# Exploring side-chain swaps in a nanobody against an L,D-transpeptidase

The target was an L,D-transpeptidase from *Actinomycetospora*.

Target sequence: MNGEDRPVRPRPGRWTARLGAVGTACAATLALGLGTASAQPTAAPAPATTPGTPCAATAKACLDLSGRTAWLTDGAGHVVAGPFAARGGTSRAPTPVGTFTVEKKVKNYWSKEFDAPMPNAVFFQPGIAFHEDSTRIPSNGCVHLSWSASQQFYNALKPGDPVQVVS

Starting nanobody, numbered sequentially along the chain: QVQLQESGGGLVQPGGSLRLSCAASGSIGSVSGVGWYRQAPGKQREPVAISYLDGIAMYAEPVKGRFTISRDNAQNKVYLQMNSLKPEDTAVYYCWLRDETLDEPSWGQGTQVTVSS

Predicted starting complex, target first:
């Protein structure tokens, strides 16, 4: 397990067209520097995943539902912590797949809907959060983490941070 | 697997107090959660108060301000101080412990609390 933080300089996806200087069409014009080969920008590559996870490098939390595994990532292609055991919902009460953002955090959330504690809750959809609970029993859509993992998610994530859930 | 044994239940009049104790056969200082559930007649078992590793204590809404959970990790005991008791607090109270290394939580046998005049 490599939760080691590495300071890599991720770049936001920015297209740069590089003009190759192919100097030299000198057409009886006292050719001034020349013709540059027009480098057609390559198609934007698919967003790179953070190595070791199935999520885009931009994610700050990554959840693999079928693999029952979650990570904290830095939004720049590095795993900060994980892998952690993680358990989402059933097919009848699923955890949504896609890309979301952290909406709020509540340290001591008590769900009125389920009459149950949700410690270290990090919400990324209405009514759906990462929190501490059994990672061995399916949830009703929330994402269960161990105590230590939920605390790390709670401490690392902030409202607005990207959360990616893959199936 | 840790074994849990509750004590301290009984009959009390409304407005009264009780203190429940739970003795654990193993360490509670390293488990993710330890606390109390209750089951009233004809109802499902529900959480009441849970103490987590970092000193966080969480309470069900009907007991906030009236019940206090505490623990003694050195003696592996968990307590529930129940004040201002109401008839709706009548239930069997169960000690509960979640050890993250096990698939299932541990439960005590339960202790009856009856609040009646």
């Amino acid at each position: 397990m490599n939760g080691e933080d590495r300071p890599v300089r991720p770049r936001p996806g920015r297209w740069t067209a590089r003009l190759g200087a192919v100097g030299t069409a000198c057409a009886a014009t006292l050719a001034l520097g020349l013709g540059t080969a027009s480098a057609q920008p390559t198609a934007a590559p698919a967003p790179a995943t953070t190595p070791g996870t199935p999520c885009a490098a931009t994610a700050k939390a990554c959840l693999d539902l079928s693999g029952r595994t979650a990570w904290l990532t830095d939004g720049a292609g590095h795993v900060v912590a994980g892998p952690f055991a993680a358990r989402g919902g059933t097919s009848r009460a699923p955890t949504p797949v896609g890309t979301f953002t952290v909406e709020k955090k509540v340290k001591n959330y008590w769900s009125k809907e389920f009459d149950a504690p949700m410690p270290n809750a990090v919400f990324f959809q209405p009514g759906i959060a990462f929190h501490e609970d059994s990672t061995r029993i399916p949830s009703n859509g929330c994402v269960h983490l161990s105590w230590s993992a939920s605390q790390q998610f709670y401490n690392a994530l902030k409202p607005g941070d990207p959360v990616q859930v893959v199936s | 697997q840790v074994q849990l044994q509750e004590s301290g239940g009984g009959l009390v009049q409304p407005g009264g107090s009780l203190r429940l104790s739970c003795a654990a056969s193993g360490s509670i200082g390293s488990v993710s959660g330890v606390g109390w559930y209750r089951q009233a007649p004809g109802k499902q078992r529900e959480p009441v108060a849970i103490s987590y590793l970092d000193g966080i204590a969480m309470y069900a809404e009907p007991v906030k301000g009236r019940f206090t959970i505490s623990r003694d990790n050195a003696q592996n005991k968990v307590y529930l101080q129940m004040n201002s008791l109401k008839p709706e607090d009548t239930a069997v109270y169960y000690c509960w412990l979640r050890d993250e290394t096990l698939d299932e939580p541990s439960w005590g046998q339960g202790t009856q609390v009856t609040v009646s005049s």

Nothing was measured in a laboratory; all structures and effects on binding were computed.

## Step 1: Position 53

The first swap put tryptophan in place of Leu53, a residue in the binder's CDR2 loop that rested against the target's Trp147. In all probability, by the prediction, this left the binder holding the target far less tightly.

The variant could not be placed reliably on the target, so its contacts were unknown. A bulky indole ring may have been too much for the space beside Trp147. The starting design remained the running best.

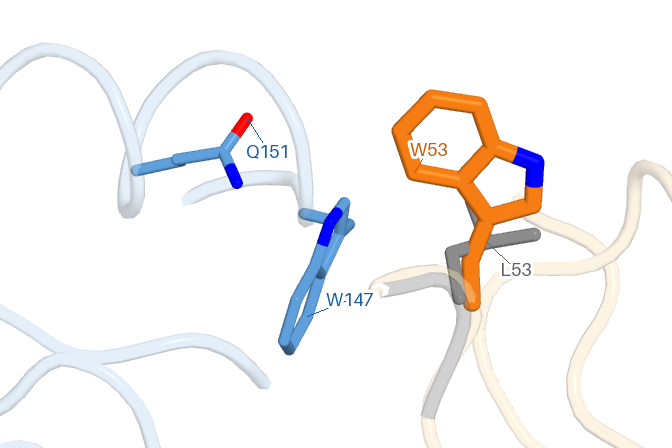
Tryptophan (orange) in place of Leu53 (gray), overlaid on the earlier pose, with target residues Trp147 and Gln151 in blue. Dashes in these pictures mark polar contacts in a single prediction; the text goes by what most predictions agree on, which may be fewer bonds.

## Step 2: Position 52

Next came methionine in place of Tyr52, a CDR2 residue lying against the target's Pro119 and Trp147. When binding was assessed, the variant was predicted to bind much less strongly than the running best.

No dependable bound arrangement emerged, and tyrosine stayed. Flat aromatic rings pair well with proline and tryptophan, a fit that flexible methionine perhaps could not reproduce.

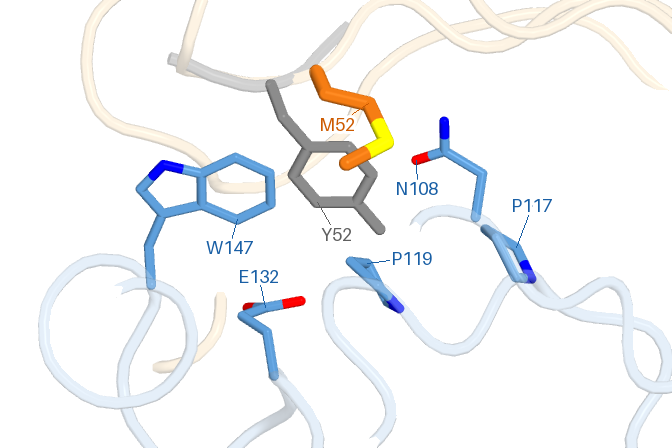
Methionine in place of Tyr52, with target residues Pro117, Pro119, Glu132 and Trp147.

## Step 3: Position 54

This step tried glycine in place of Asp54, which made a salt bridge from CDR2 to the target's Lys107 and touched its Trp147. Our calculations indicated that the swap strongly favored complex formation.

Gly54 had no persistent contact with the target, so its contacts did not explain the gain. Glycine may have allowed an easier loop turn, or spared the cost of stripping water from a carboxylate beside Trp147. The variant became the running best.

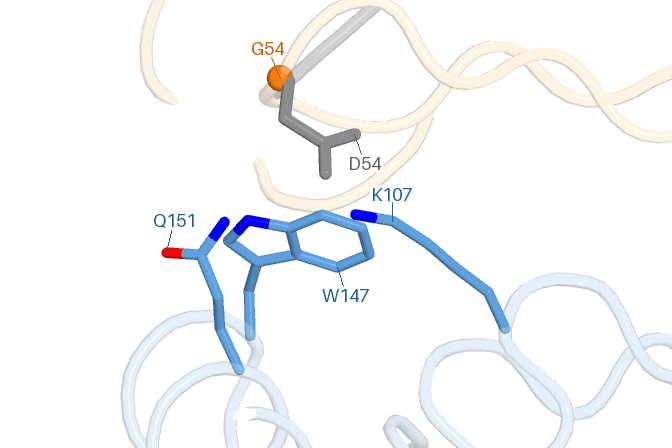
Glycine in place of Asp54, with target residues Lys107, Trp147 and Gln151.

## Step 4: Position 98

In CDR3, glutamine went in place of Arg98, which formed salt bridges with the target's Glu132 and Asp133 and lay along Asp133 and Ser134. The probable result, as modelled, was a much looser hold on the target.

The calculation found no convincing complex. Neutral glutamine presumably could not replace a positive charge facing these acidic side chains. Arginine was retained.

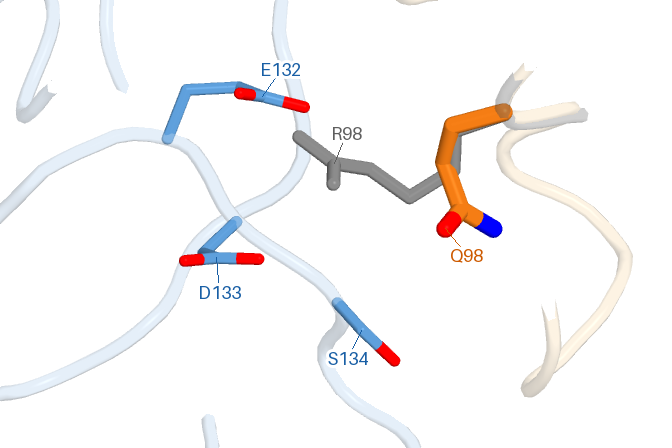
Glutamine in place of Arg98, overlaid on the earlier pose beside target residues Glu132, Asp133 and Ser134.

## Step 5: Position 103

The swap here was glutamate in place of Asp103, a CDR3 residue that leaned on the target's Arg136 and paired with its charge. In the computed assessment, the variant bound about as strongly as the running best.

Glu103 still touched Arg136 but lost the salt bridge, suggesting that this charge pair contributed little. The swap was not carried forward.

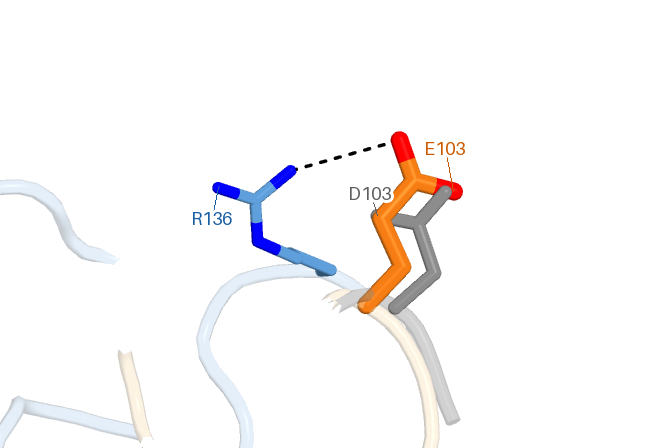
Glutamate in place of Asp103, with the target's Arg136.

## Step 6: Positions 52, 53, 56 and 98

The binder received isoleucine in place of both Tyr52 and Leu53, proline in place of Ile56, and phenylalanine in place of Arg98. In the running best, the first three met the target's Trp147, Tyr52 also reached its Pro117 and Pro119, and Arg98 bridged its Glu132 and Asp133. Calculations indicated that the combination heavily disfavored the complex.

With no reliable placement, blame could not be assigned, although replacing either Tyr52 or Arg98 had already been costly alone. The set was dropped.

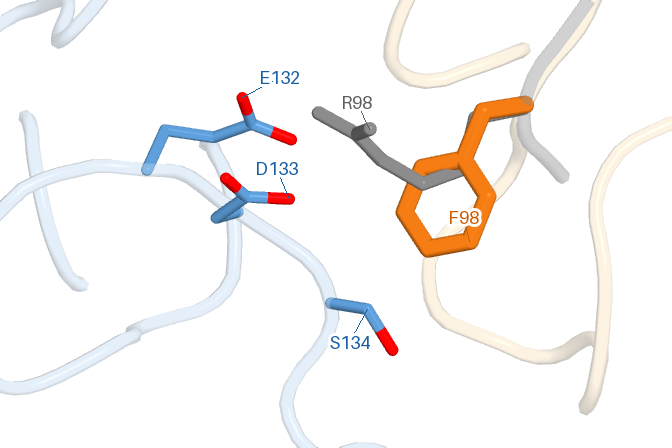
Phenylalanine in place of Arg98, superimposed on the earlier pose with target residues Glu132, Asp133 and Ser134.

## Step 7: Position 100

Aspartate was tried in place of Glu100. This CDR3 glutamate touched the target's Ser146, hydrogen-bonded to the backbone of its Trp147, and sat near its similarly charged Glu132. The prediction was that the swap probably left binding less tight.

Asp100 kept the same contacts, which therefore offered no explanation. Its shorter chain may have needed some strain to reach them. Glutamate stayed.

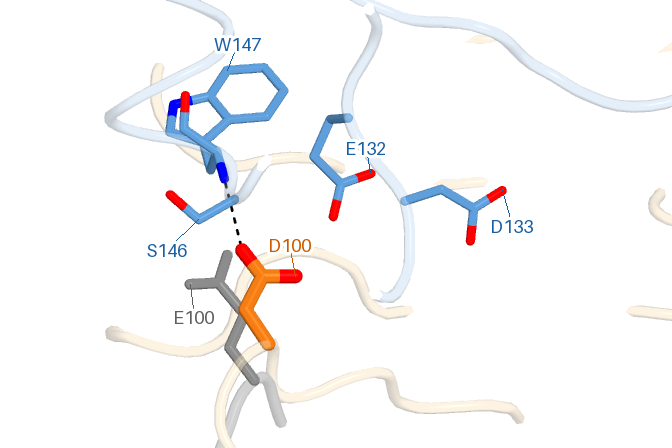
Aspartate in place of Glu100, with target residues Glu132, Asp133, Ser146 and Trp147.

## Step 8: Position 52

This variant had valine in place of Tyr52, whose ring lay among the target's Pro117, Pro119 and Trp147. Assessed against the running best, its predicted binding was far weaker.

It had no well-defined position on the target and was discarded. Both valine and methionine had now fared badly here, suggesting that hydrophobicity alone could not substitute for tyrosine's shape and reach.

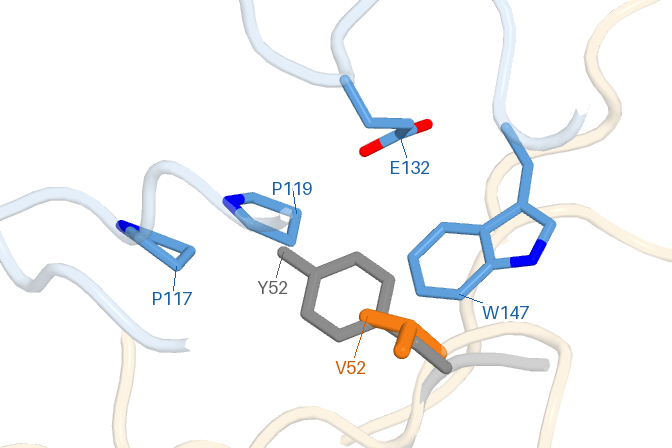
Valine in place of Tyr52, overlaid on the earlier pose with target residues Pro117, Pro119, Glu132 and Trp147.

## Step 9: Positions 100 to 103

CDR3 took arginine in place of Glu100, asparagine in place of Thr101, phenylalanine in place of Leu102, and proline in place of Asp103. Glu100 had contacted the target's Ser146 and Trp147 backbone; the middle two had grazed its Arg136, with which Asp103 formed a salt bridge. By our calculations, these swaps strongly disfavored association.

No trustworthy complex resulted, and none was kept. Making the loop more positive near Arg136, or restricting its backbone with proline, could have contributed.

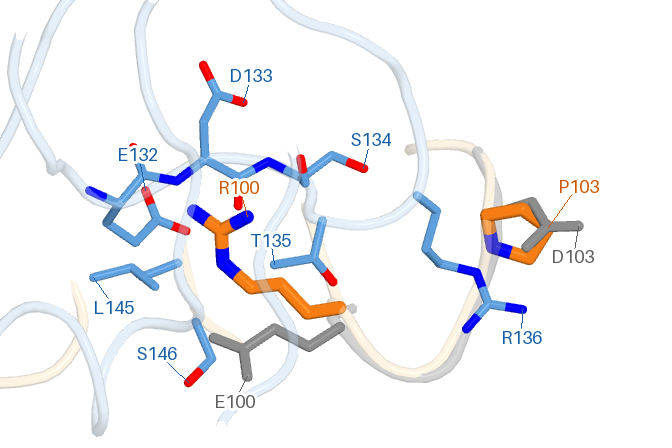
Arginine in place of Glu100 and proline in place of Asp103, overlaid on the earlier pose near target residues Glu132, Arg136 and Ser146.

## Step 10: Position 56

Valine went in place of Ile56, a CDR2 neighbor of the target's Trp147. Probably, according to the model, this left the binder gripping the target more tightly.

Val56 also rested against Trp147, so the contacts gave no clear reason. A similarly branched side chain with one carbon fewer may have fitted more comfortably. Val56 joined Gly54 in the running best.

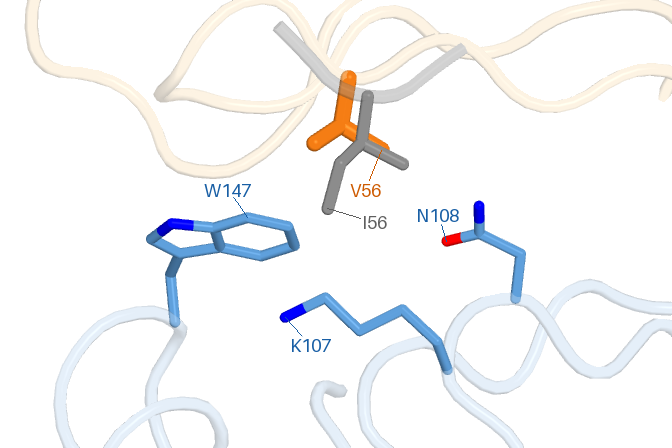
Valine in place of Ile56, with target residues Lys107, Asn108 and Trp147.

## Step 11: Position 100

This step put leucine in place of Glu100, which still sat near the target's Glu132, touched its Ser146 and hydrogen-bonded to its Trp147 backbone. On assessment, the variant was expected to bind far less strongly than the running best.

Its binding geometry was unresolved, and it was set aside. Leucine removed a possible charge repulsion, but also the side chain's ability to accept hydrogen bonds. Together with the aspartate result, this suggested that both polarity and length mattered.

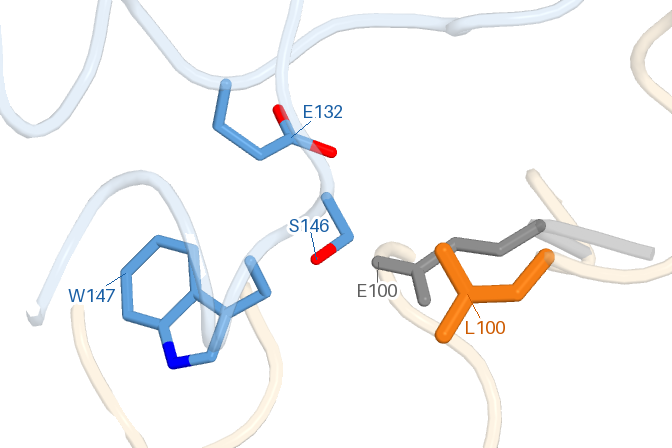
Leucine in place of Glu100, superimposed on the earlier pose with target residues Glu132, Ser146 and Trp147.

## Step 12: Positions 33, 53, 102 and 103

The swaps were valine in place of Gly33, proline in place of Leu53, tyrosine in place of Leu102, and leucine in place of Asp103. Gly33, in CDR1, had no lasting target contact, and Leu53 touched the target's Trp147. Leu102 made a backbone hydrogen bond to the target's Arg136, and Asp103 a salt bridge. Our calculations indicated that the set favored complex formation.

The binder shifted on the target. Val33 brushed the target's Glu132, Pro53 stayed against Trp147, Tyr102 grazed Arg136, and Leu103 lay against that arginine. The binder's Tyr52 lost the target's Pro117, while its Glu100 left the target's Ser146 and Glu132 and hydrogen-bonded to the side chain and backbone of Thr135.

Exchanging a nearby like charge for these hydrogen bonds plausibly helped, but no single swap could be credited. All four entered the running best.

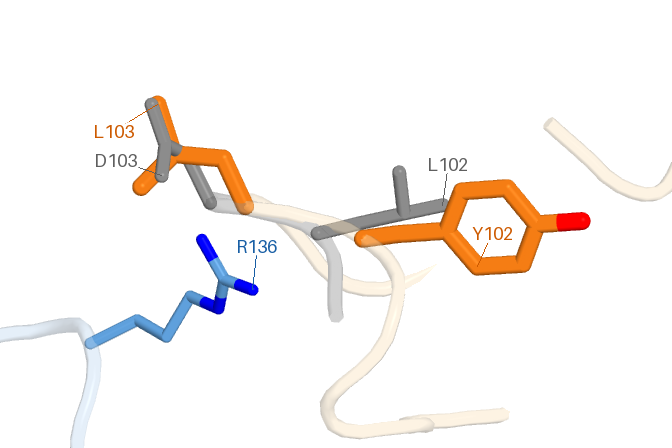
Leucine in place of Asp103 and tyrosine in place of Leu102 beside the target's Arg136, with the old binder overlaid on the new pose.

## Step 13: Positions 53, 98, 103 and 105

This variant carried methionine in place of Pro53, lysine in place of Arg98, glutamate in place of Leu103, and leucine in place of Pro105. The old residues had met, respectively, the target's Trp147, Glu132 through Ser134, Arg136 and, faintly, Ile137. The likely effect, as computed, was much looser binding.

No credible bound structure appeared, and the running best stood. Lysine kept the charge but may have bridged the acids less well than arginine's broad tip, a possibility this step did not isolate.

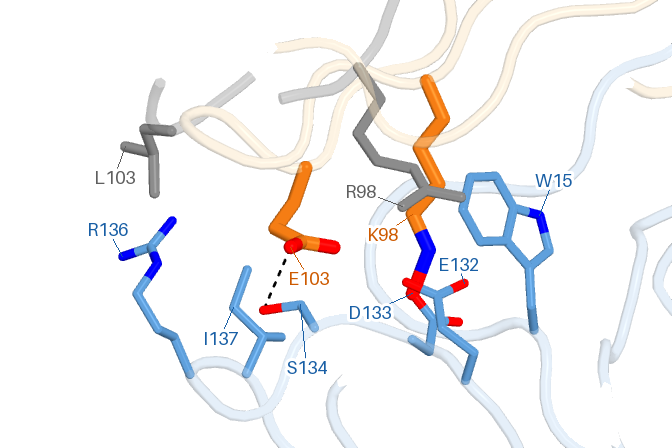
Lysine in place of Arg98 and glutamate in place of Leu103, with target residues including Glu132, Asp133 and Arg136.

## Step 14: Positions 98, 102, 103 and 105

CDR3 received tyrosine in place of Arg98, aspartate in place of Tyr102, tryptophan in place of Leu103, and arginine in place of Pro105. Arg98 had paired with the target's Glu132 and Asp133, the next two had bordered its Arg136, and Pro105 had skimmed its Ile137. When evaluated, the variant had far weaker predicted binding than the running best.

In a shifted complex, Tyr98 hydrogen-bonded to Glu132, Asp102 grazed Arg136, and Arg105 brushed Asp133. Trp103 spread over the target's Asp133, Ser134, Arg136 and Ser146 and hydrogen-bonded to Thr135. These new contacts apparently could not offset the lost salt bridges and the loss of Glu100's bonds to Thr135. The set was rejected.

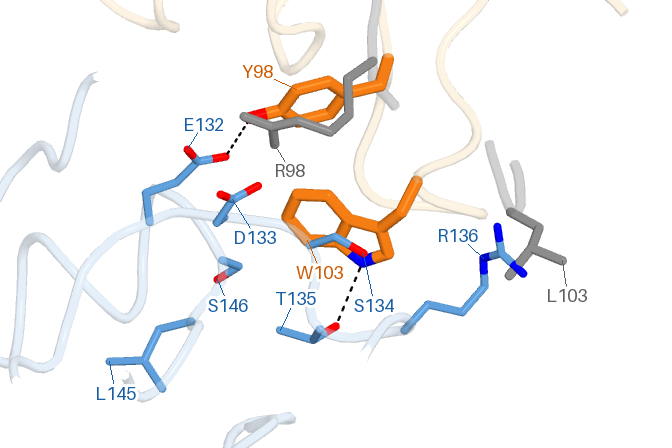
Tryptophan in place of Leu103 and tyrosine in place of Arg98 near target residues Glu132 through Arg136, with the old binder overlaid on the new pose.

## Step 15: Positions 33, 53, 59 and 105

Here the binder had asparagine in place of Val33, methionine in place of Pro53, phenylalanine in place of Tyr59, and tryptophan in place of Pro105. Pro53 had rested on the target's Trp147; the others had lightly touched its Glu132, Trp110 and Ile137, respectively. Calculations showed complex formation to be strongly disfavored.

The variant lacked a reliable placement and was dropped. Replacing two prolines with larger residues might have changed the loop shapes, but the cause remained open.

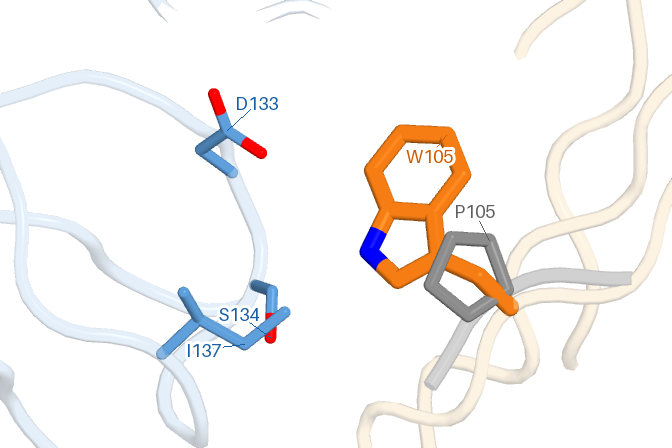
Tryptophan in place of Pro105, overlaid on the earlier pose with target residues Asp133, Ser134 and Ile137.

## Step 16: Positions 58, 59, 98 and 100

This step combined tyrosine in place of Met58, methionine in place of Tyr59, histidine in place of Arg98, and leucine in place of Glu100. Met58 had nestled among the target's Asn108, Tyr109, Trp110, Pro117 and Pro119, with Tyr59 just reaching Trp110. Arg98 and Glu100 had held the target loop from Glu132 to Arg136. The modelled binder probably held on far less tightly.

No clear binding mode emerged, and nothing was kept. Leucine at 100 had already been damaging alone, so the result said little about position 58.

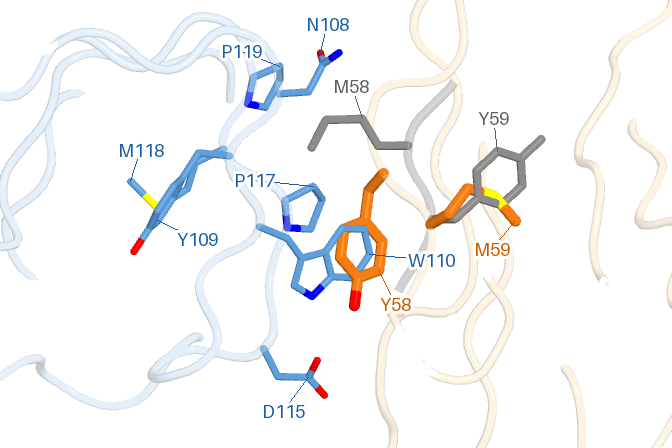
Tyrosine in place of Met58 and methionine in place of Tyr59, overlaid on the earlier pose near target residues Asn108, Tyr109, Trp110 and Pro117.

## Step 17: Positions 52, 53, 98 and 100

The binder took tryptophan in place of Tyr52, arginine in place of Pro53, valine in place of Arg98, and aspartate in place of Glu100. Tyr52 had touched the target's Pro119, Glu132 and Trp147, sharing the last with Pro53; Arg98 had engaged the target's acidic pair, and Glu100 its Thr135 and Arg136. The assessment predicted far weaker binding than for the running best.

The contacts could not be established, and the running best was unchanged. Three of these positions had been sensitive to single swaps, so several losses may have combined.

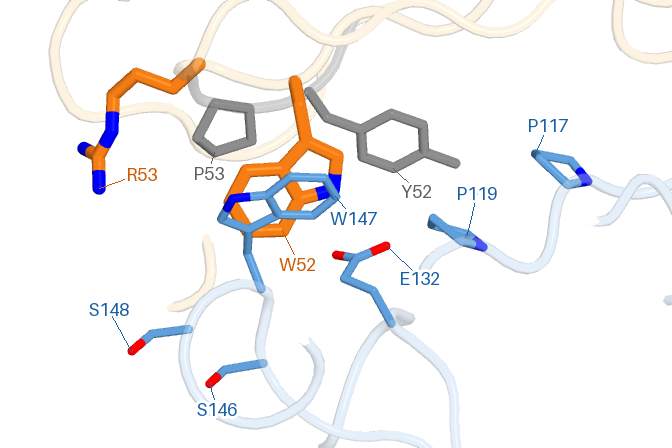
Tryptophan in place of Tyr52 and arginine in place of Pro53, superimposed on the earlier pose near target residues Pro119, Glu132 and Trp147.

## Step 18: Positions 33, 53, 98 and 105

This set put arginine in place of Val33, leucine in place of Pro53, histidine in place of Arg98, and valine in place of Pro105. Val33 and Pro105 had brushed the target's Glu132 and Ile137, Pro53 had met its Trp147, and Arg98 had bridged its acidic pair. Our calculations indicated that the swaps greatly disfavored the complex.

No dependable structure resulted, and the set was dropped. Histidine, shorter and mostly neutral, may have been unable to keep the salt bridges, and the new arginine at 33 did not rescue the variant.

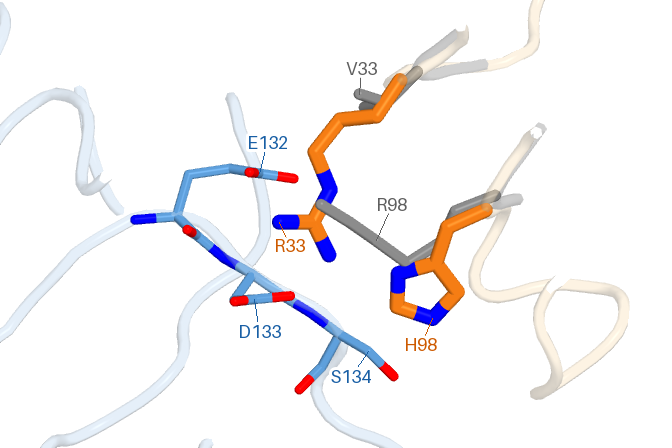
Histidine in place of Arg98 and arginine in place of Val33, overlaid on the earlier pose with target residues Glu132, Asp133 and Ser134.

## What the predictions favored

The overall best design came from step 12: QVQLQESGGGLVQPGGSLRLSCAASGSIGSVSVVGWYRQAPGKQREPVAISYPGGVAMYAEPVKGRFTISRDNAQNKVYLQMNSLKPEDTAVYYCWLRDETYLEPSWGQGTQVTVSS

It differed from the start by Val33, Pro53, Gly54, Val56, Tyr102 and Leu103. Its predicted binding was far better, and its interface was modelled with confidence.

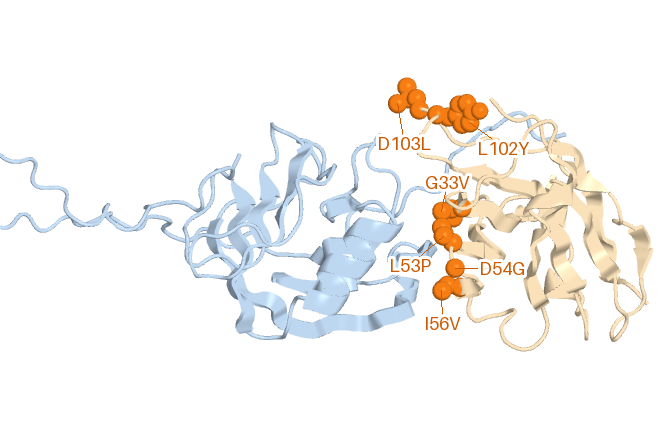
The whole final complex, with the target pale blue, the binder pale orange, and side chains that differ from the start as orange spheres.

Around the target's Trp147, the predictions favored a binder with tyrosine at 52, compact nonpolar residues at 53 and 56, and glycine rather than aspartate at 54. The binder's Met58, with framework residues Pro47 and Ala60, covered the patch around the target's Trp110, although none of these was tested alone.

Along the target loop from Glu132 to Arg136, they favored arginine at binder position 98 for the acidic pair and glutamate at 100 for hydrogen bonds to Thr135. Position 103 needed no negative charge, since leucine served against Arg136 within a favorable combination.

The predictions argued against replacing Tyr52 with methionine or valine, putting tryptophan at 53, and shortening Glu100 or making it nonpolar. Every variant lacking Arg98 was predicted to bind far worse, even one that made new contacts elsewhere.